The target was a histidine-containing phosphotransfer protein from a flowering plant, a member of a family that relays phosphoryl groups during signalling. Its binding site was mostly helical, with a short loop along one edge, and the binder was a helical miniprotein of 84 residues.

Target sequence: MKKSLFDQGYLDEQFYQLEELQDEVSPNFVEEVVTLFFRDSTRLVTNIDQALEKRPQDFRKLDACMHQLKVSASSIGAAKMKNECTSFKEFCGKESLEGCIRSFQKLKKEHSTLRTKLENYFQLLRQVGPVEKAVRSGK

Starting binder: NKWIKRLEKILDYFERNIDKKSPEDVIDILLFFFGLPIKRRIDDPELKEFIEELIKVLENSKVGREEIKKLLEEMREWLKKRKQ

The two are predicted to dock like this:
Amino acid sequence: MKKSLFDQGYLDEQFYQLEELQDEVSPNFVEEVVTLFFRDSTRLVTNIDQALEKRPQDFRKLDACMHQLKVSASSIGAAKMKNECTSFKEFCGKESLEGCIRSFQKLKKEHSTLRTKLENYFQLLRQVGPVEKAVRSGK
Amino acid sequence: NKWIKRLEKILDYFERNIDKKSPEDVIDILLFFFGLPIKRRIDDPELKEFIEELIKVLENSKVGREEIKKLLEEMREWLKKRKQ
């Protein structure tokens, strides 16, 4: 049923650590954290997009903004995004604007893809749990 | 109040993992998780103030692994006092 986001490299073991924080007191914690991640990461992506348009280029600012995004991706186990953030930061160190732009386009695609996959994952989790309980209780 | 229990679990995570990551990565991940209650606009002024002070210490460029361990101990002691 569940596509293995881990086997496809979208998530790493840090995501399992995030799931360990969820319990009966905080039953939606992982989904809440991921939702906040996408809200914050969308803002960071917009800021980097705007910073890439400015001249002269400020590669130190680009690196600092991308560092914040890398930290967020690492914290939820978004492995593909983290890897692309690392690539972008390498191009910042080389002062390669063309490399930064190509890496950022790839990052935006990974960000959008991950959002869709995690939304589907949480939707499936809600369907399996509520549907099975509702059938048993006559809902 | 559920943030007290979540913060205790976050401490448990770091106690298991602090030596498996660089101090810089640990600081970055700590800042993310400790920032969550602030981003969720917790209605607990004492906890908010404590977290904001912790964040200031973590953002100091000279915080190393031993200082991080001391901060985690201080946070656990603070949480124990809140329960009592």

The binder's first helix lay along the target's Gln17, Leu21 and Phe29 and the loop from Gln22 to Ser26. Its second helix crossed the target's Leu36, Asp40, His67 and Ser75. All structures and binding effects described here came from computation rather than experiment. Each variant was made by mutating the best design so far and was compared with it.

The first variant, Trp3Arg, had lower predicted affinity. The binder's tryptophan had rested against the target's Phe29, and with arginine there the complex could not be modelled reliably. A flexible, charged side chain was probably a poor substitute for a broad aromatic surface.

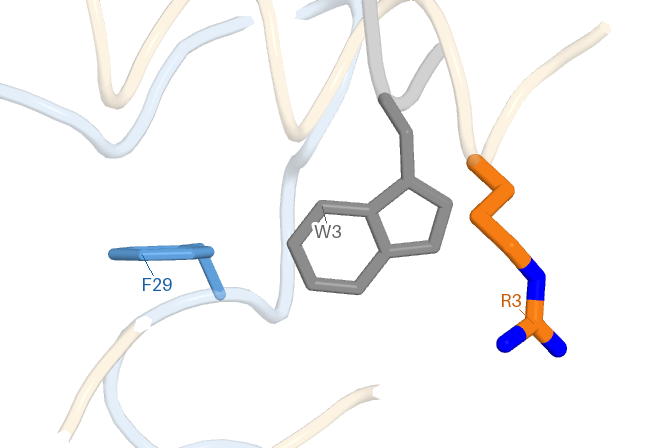
Trp3Arg beside the target's Phe29, with the old side chain in gray, the new one in orange and the target in blue. In every panel, a dashed line is a polar contact in that particular model; the text follows the consensus of the predictions, so the two can differ.

Lys9Met/Ile29Val was predicted to weaken binding. Lys9 had lain against the target's Leu21 and formed a salt bridge with its Asp23, whereas Ile29 only grazed the target's Ser75. Methionine cannot supply that charge, but with two mutations and an uncertain pose, the cause remained open.

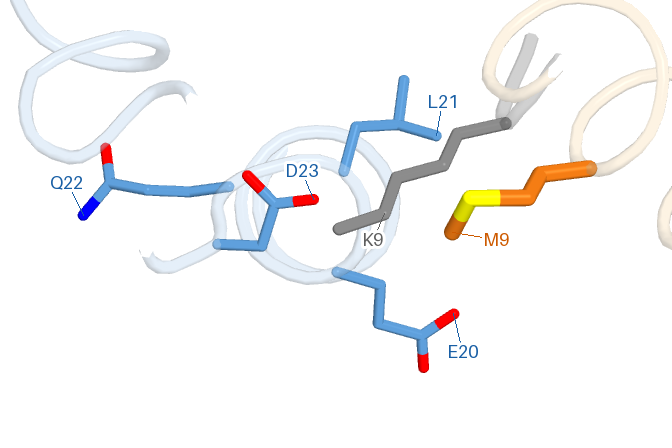
Lys9Met near the target's Glu20, Leu21, Gln22 and Asp23.

With Trp3Gln, predicted binding was weaker. Again no dependable pose emerged. Since both a neutral and a charged polar replacement had fared worse, the likely loss was the ring that covered the target's Phe29.

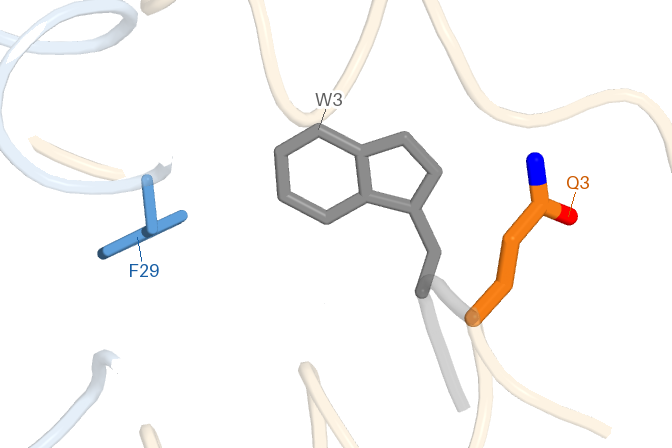
Trp3Gln, overlaid on the earlier design's pose, beside the target's Phe29.

Arg6Ala/Arg16Tyr/Ile29Glu/Phe33Leu gave far lower predicted affinity. Arg6 had engaged the target's Ser26, Phe29 and Glu32, Arg16 had paired with its Glu20, and Phe33 had covered its Leu18 and Leu21. The variant also put a charge where Ile29 had approached the target's Ser75. Its placement was uncertain, and no single mutation could be blamed.

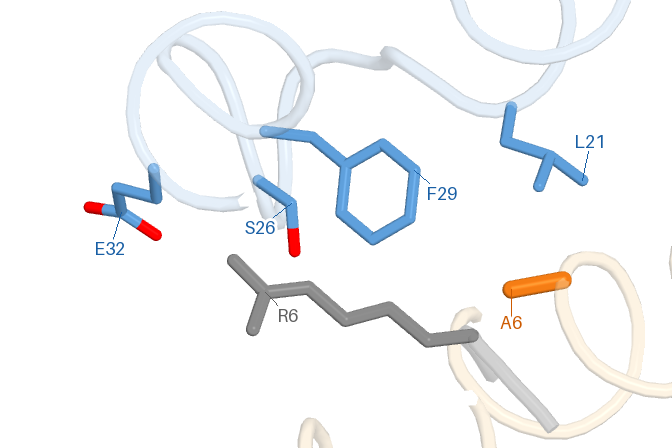
Arg6Ala among the target's Leu21, Ser26, Phe29 and Glu32.

Arg40Met was predicted to strengthen binding and was carried forward. In the second helix, methionine kept arginine's contact with the target's Leu36 but gave up the salt bridge to its Glu32. Elsewhere, the hydrogen bond from the binder's Asp28 to the target's His67 disappeared. A gain despite these losses suggested that a nonpolar side chain suited the surface around that leucine.

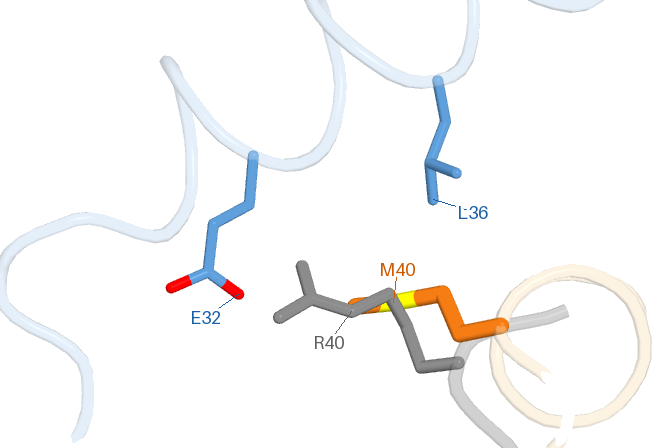
Arg40Met beside the target's Glu32 and Leu36.

Predicted binding was far weaker with Lys39Pro. The lysine had formed a salt bridge with the target's Asp40, and the variant could not be placed with confidence. Proline lacks both the charge and the backbone amide hydrogen that a helix uses, so it may have distorted the second helix as well.

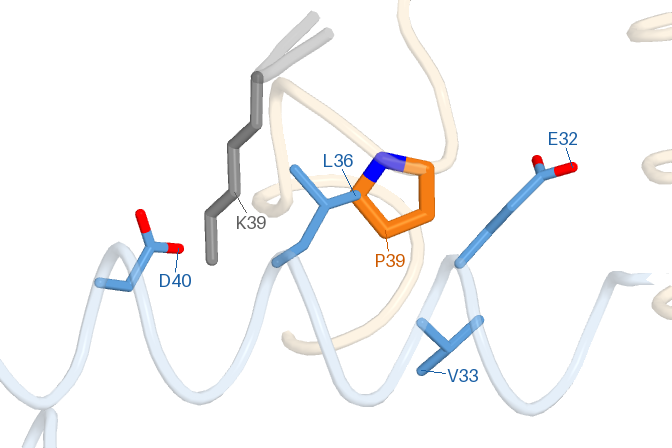
Lys39Pro, overlaid on the earlier design's pose, near the target's Glu32, Val33, Leu36 and Asp40.

Tyr13Met/Met40Phe had far higher predicted affinity and became the best design so far. Met13 lay against the target's Gln17, as tyrosine had, while Phe40 spread across both Leu36 and Glu32 of the target. The binder's Asn17, Asp28 and Phe33 gained contacts with the target's Gln17, His67 and Ser75, respectively, although the binder's Leu36 left the target's Val33. The interface appeared to have settled more closely, but the credit belonged to the pair.

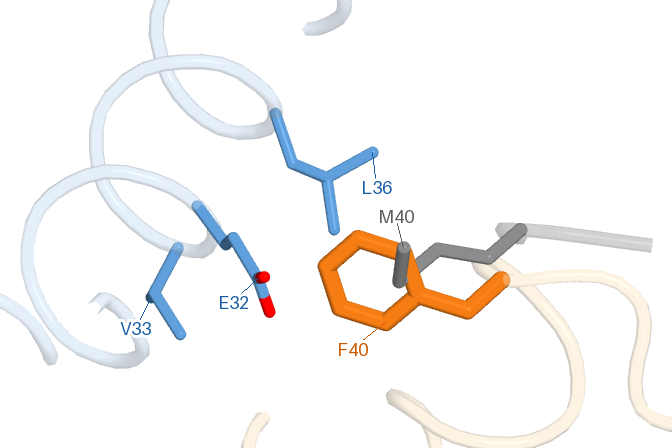
Met40Phe near the target's Glu32, Val33 and Leu36.

Lys5Tyr raised predicted affinity and was also kept. Lysine had by then only brushed Asp23 and Val25 in the target's loop. Tyrosine lay against both and hydrogen-bonded to the aspartate. A ring tipped with a hydroxyl plausibly suited this mix of nonpolar and acidic surface.

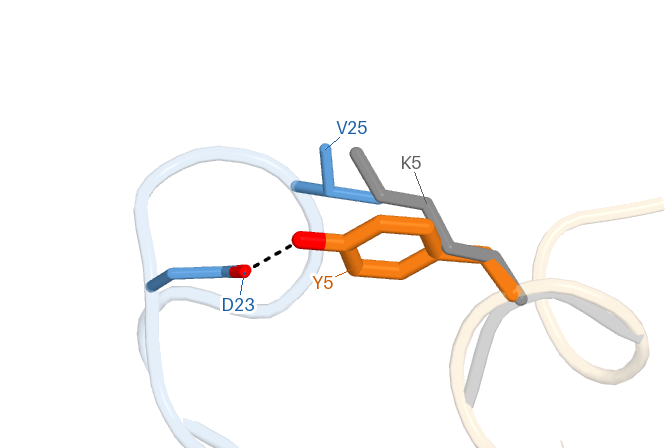
Lys5Tyr beside the target's Asp23 and Val25.

For Lys39His, predicted binding was weaker. Histidine still touched the target's Leu36, but the salt bridge to its Asp40 was gone. Being shorter than lysine and mostly uncharged at neutral pH, histidine pointed to the value of a long, positive side chain here.

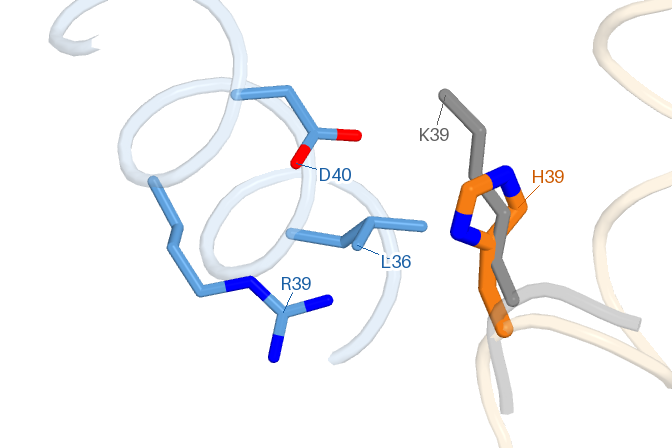
Lys39His near the target's Leu36, Arg39 and Asp40.

Tyr5Thr/Phe32Ala/Phe33Asn/Phe40Tyr was predicted to weaken binding greatly. Phe32 had nestled among the target's Val33, Ser72, Ser75 and Ile76, of which alanine reached only Ser75. Thr5 and Asn33 made no lasting contact, while Tyr40 lay against the target's Phe29 and Leu36. The binder shifted, and its Lys9 lost the salt bridge to the target's Asp23. Stripping several rings away together probably left too little surface to hold it in place.

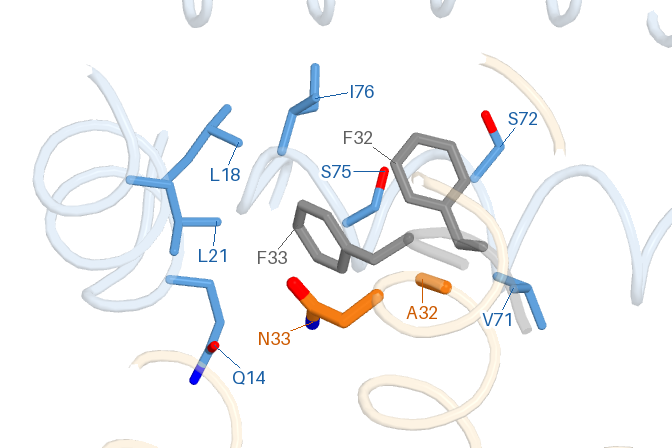
Phe32Ala and Phe33Asn facing the target's Leu18, Leu21, Ser72, Ser75 and Ile76.

Predicted affinity was far lower for Tyr5His/Arg6Leu/Lys21Asn/Phe40Gly. His5 retained the hydrogen bond to the target's Asp23, but Leu6 lost the one to its Ser26, and Asn21 gave up a marginal touch on its Gln14. Glycine left the target's Glu32 and Leu36 without the ring of Phe40. The binder's Trp3 and Ile10 also lost their packing, so the damage seemed spread over both helices.

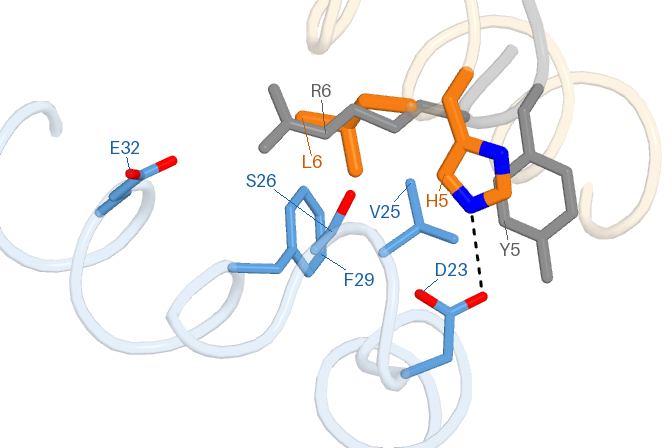
Tyr5His and Arg6Leu near the target's Asp23, Val25, Ser26, Phe29 and Glu32.

Lys9Ala lowered predicted affinity. Lysine had laid its carbon chain on the target's Leu21 and offered its amino group to the target's Asp23 and Glu20 backbone. Alanine scarcely reached the leucine, and the binder's Tyr5 lost its hold on the loop too. Together with the earlier methionine variant, this suggested that both length and charge mattered.

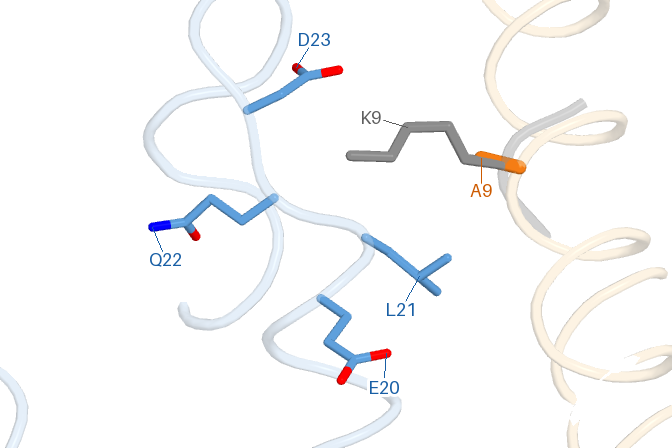
Lys9Ala near the target's Glu20, Leu21, Gln22 and Asp23.

Lys21Asn/Ile29Leu left predicted binding about the same and was not kept. Leucine met the target's Ser75 just as isoleucine had, and the binder's loop residue 21 had little contact to lose. The binder's Phe32 slipped off the target's Ile76 without an evident net cost.

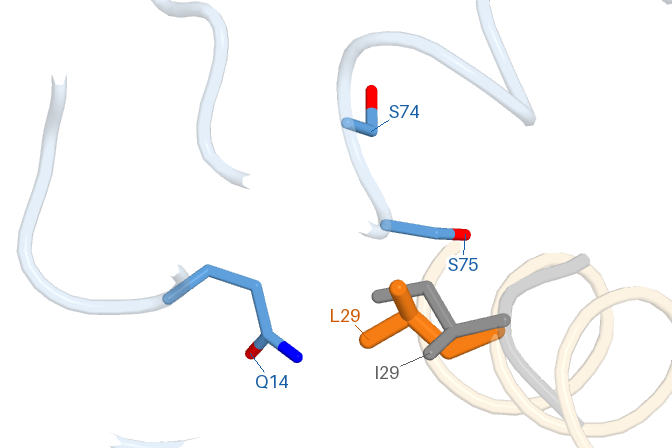
Ile29Leu near the target's Gln14, Ser74 and Ser75.

Phe32His made predicted binding far weaker. Histidine stayed against the target's Ser72 and Ser75 but lost its Val33 and Ile76. This mutation stood alone, and it suggested that the pocket needed a ring hydrophobic enough to engage its nonpolar side.

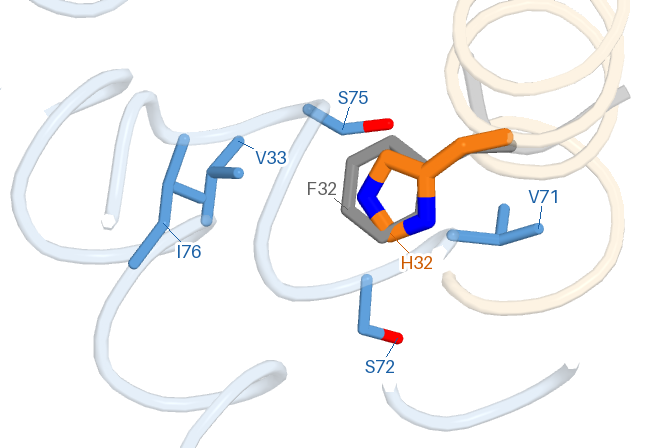
Phe32His among the target's Val33, Val71, Ser72, Ser75 and Ile76.

With Lys2Arg/Arg6Glu/Ile29Phe/Ile38Leu, predicted affinity was higher, and all four mutations were carried forward. Where lysine had grazed the target's Val25, Arg2 bonded to its Ser26 and formed a salt bridge with its Glu32. Glu6 kept the contacts with the target's Ser26 and Phe29 and added Leu21, though it sat near the like charge of Asp23. The binder's new Phe29 extended from the target's Ser75 to its Gln14 and Ser74, while position 38 stayed out of contact. These gains may have outweighed both the repulsion and the loss of Tyr5's loop contacts, but their shares could not be separated.

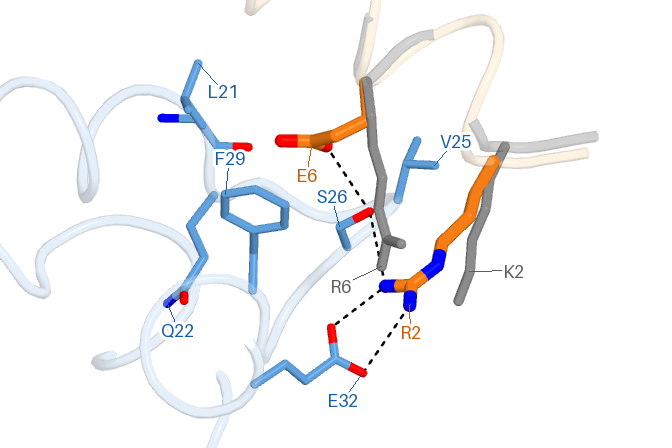
Arg6Glu and Lys2Arg near the target's Leu21, Val25, Ser26, Phe29 and Glu32.

Glu77Ala made essentially no difference to predicted affinity and was not retained. Neither side chain made steady contact from this position in the binder's fourth helix.

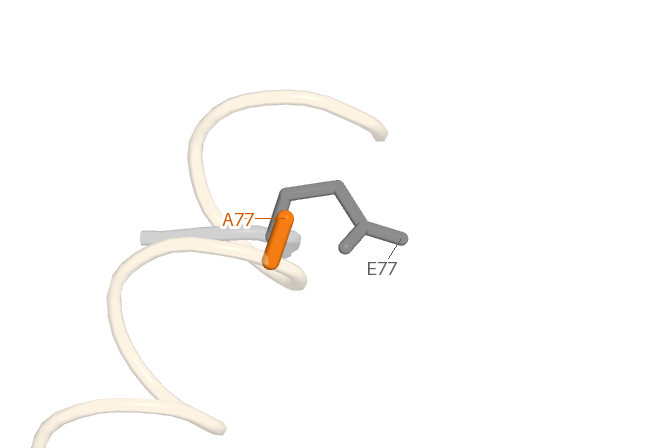
Glu77Ala, with no target residue close enough to be drawn.

Glu6Asp/Phe32Met/Phe33Trp/Lys39Arg was predicted to weaken binding sharply. Asp6 no longer reached the target's Leu21, and Met32 only skimmed the pocket, losing the target's Val33. Trp33 added a contact with the target's Phe29, and Arg39 preserved the salt bridge to its Asp40. Given the histidine result, losing Phe32 was a reasonable suspect, though this variant did not isolate it.

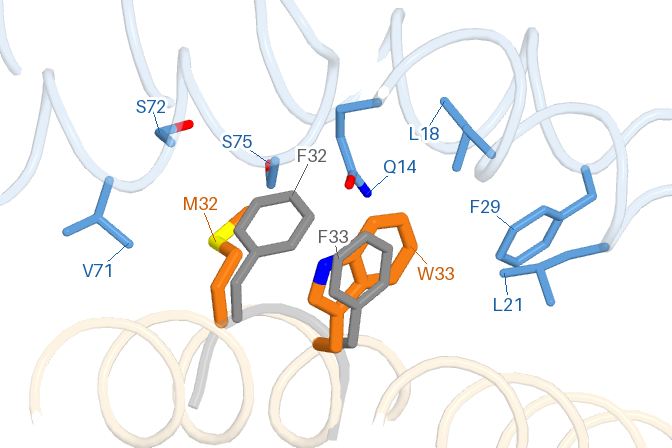
Phe33Trp and Phe32Met near the target's Leu18, Leu21, Phe29, Val71, Ser72 and Ser75.

The best design overall carried Lys2Arg/Lys5Tyr/Arg6Glu/Tyr13Met/Ile29Phe/Ile38Leu/Arg40Phe. Its interface was modelled with confidence, and its predicted binding was far stronger than that of the starting binder.

Final binder: NRWIYELEKILDMFERNIDKKSPEDVIDFLLFFFGLPLKFRIDDPELKEFIEELIKVLENSKVGREEIKKLLEEMREWLKKRKQ

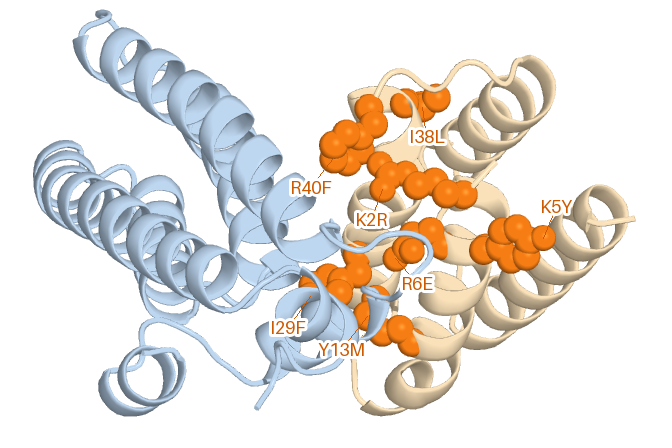
The final complex, with the target in pale blue, the binder in pale orange and the side chains that differ from the start as orange spheres.

The predictions favored a hydrophobic, largely aromatic binding face. The clearest cases were the binder's Phe32 in the pocket by the target's Val33, Ser72 and Ser75, its Trp3 on the target's Phe29, and a large nonpolar residue at position 40 over the target's Leu36. The binder's Phe33, covering the target's Leu18 and Leu21, belonged to this face too, though it was never mutated alone.

Around that core, the predictions favored long, positive side chains at binder positions 9 and 39, facing the target's Asp23 and Asp40. The binder's Arg2, Glu6, Met13 and Phe29 were supported only in combinations, and Tyr5 helped when introduced but later lost its contacts. The changes to avoid were small or polar replacements for the interface rings, removal of the charge at binder position 9 or 39, and proline within the second helix.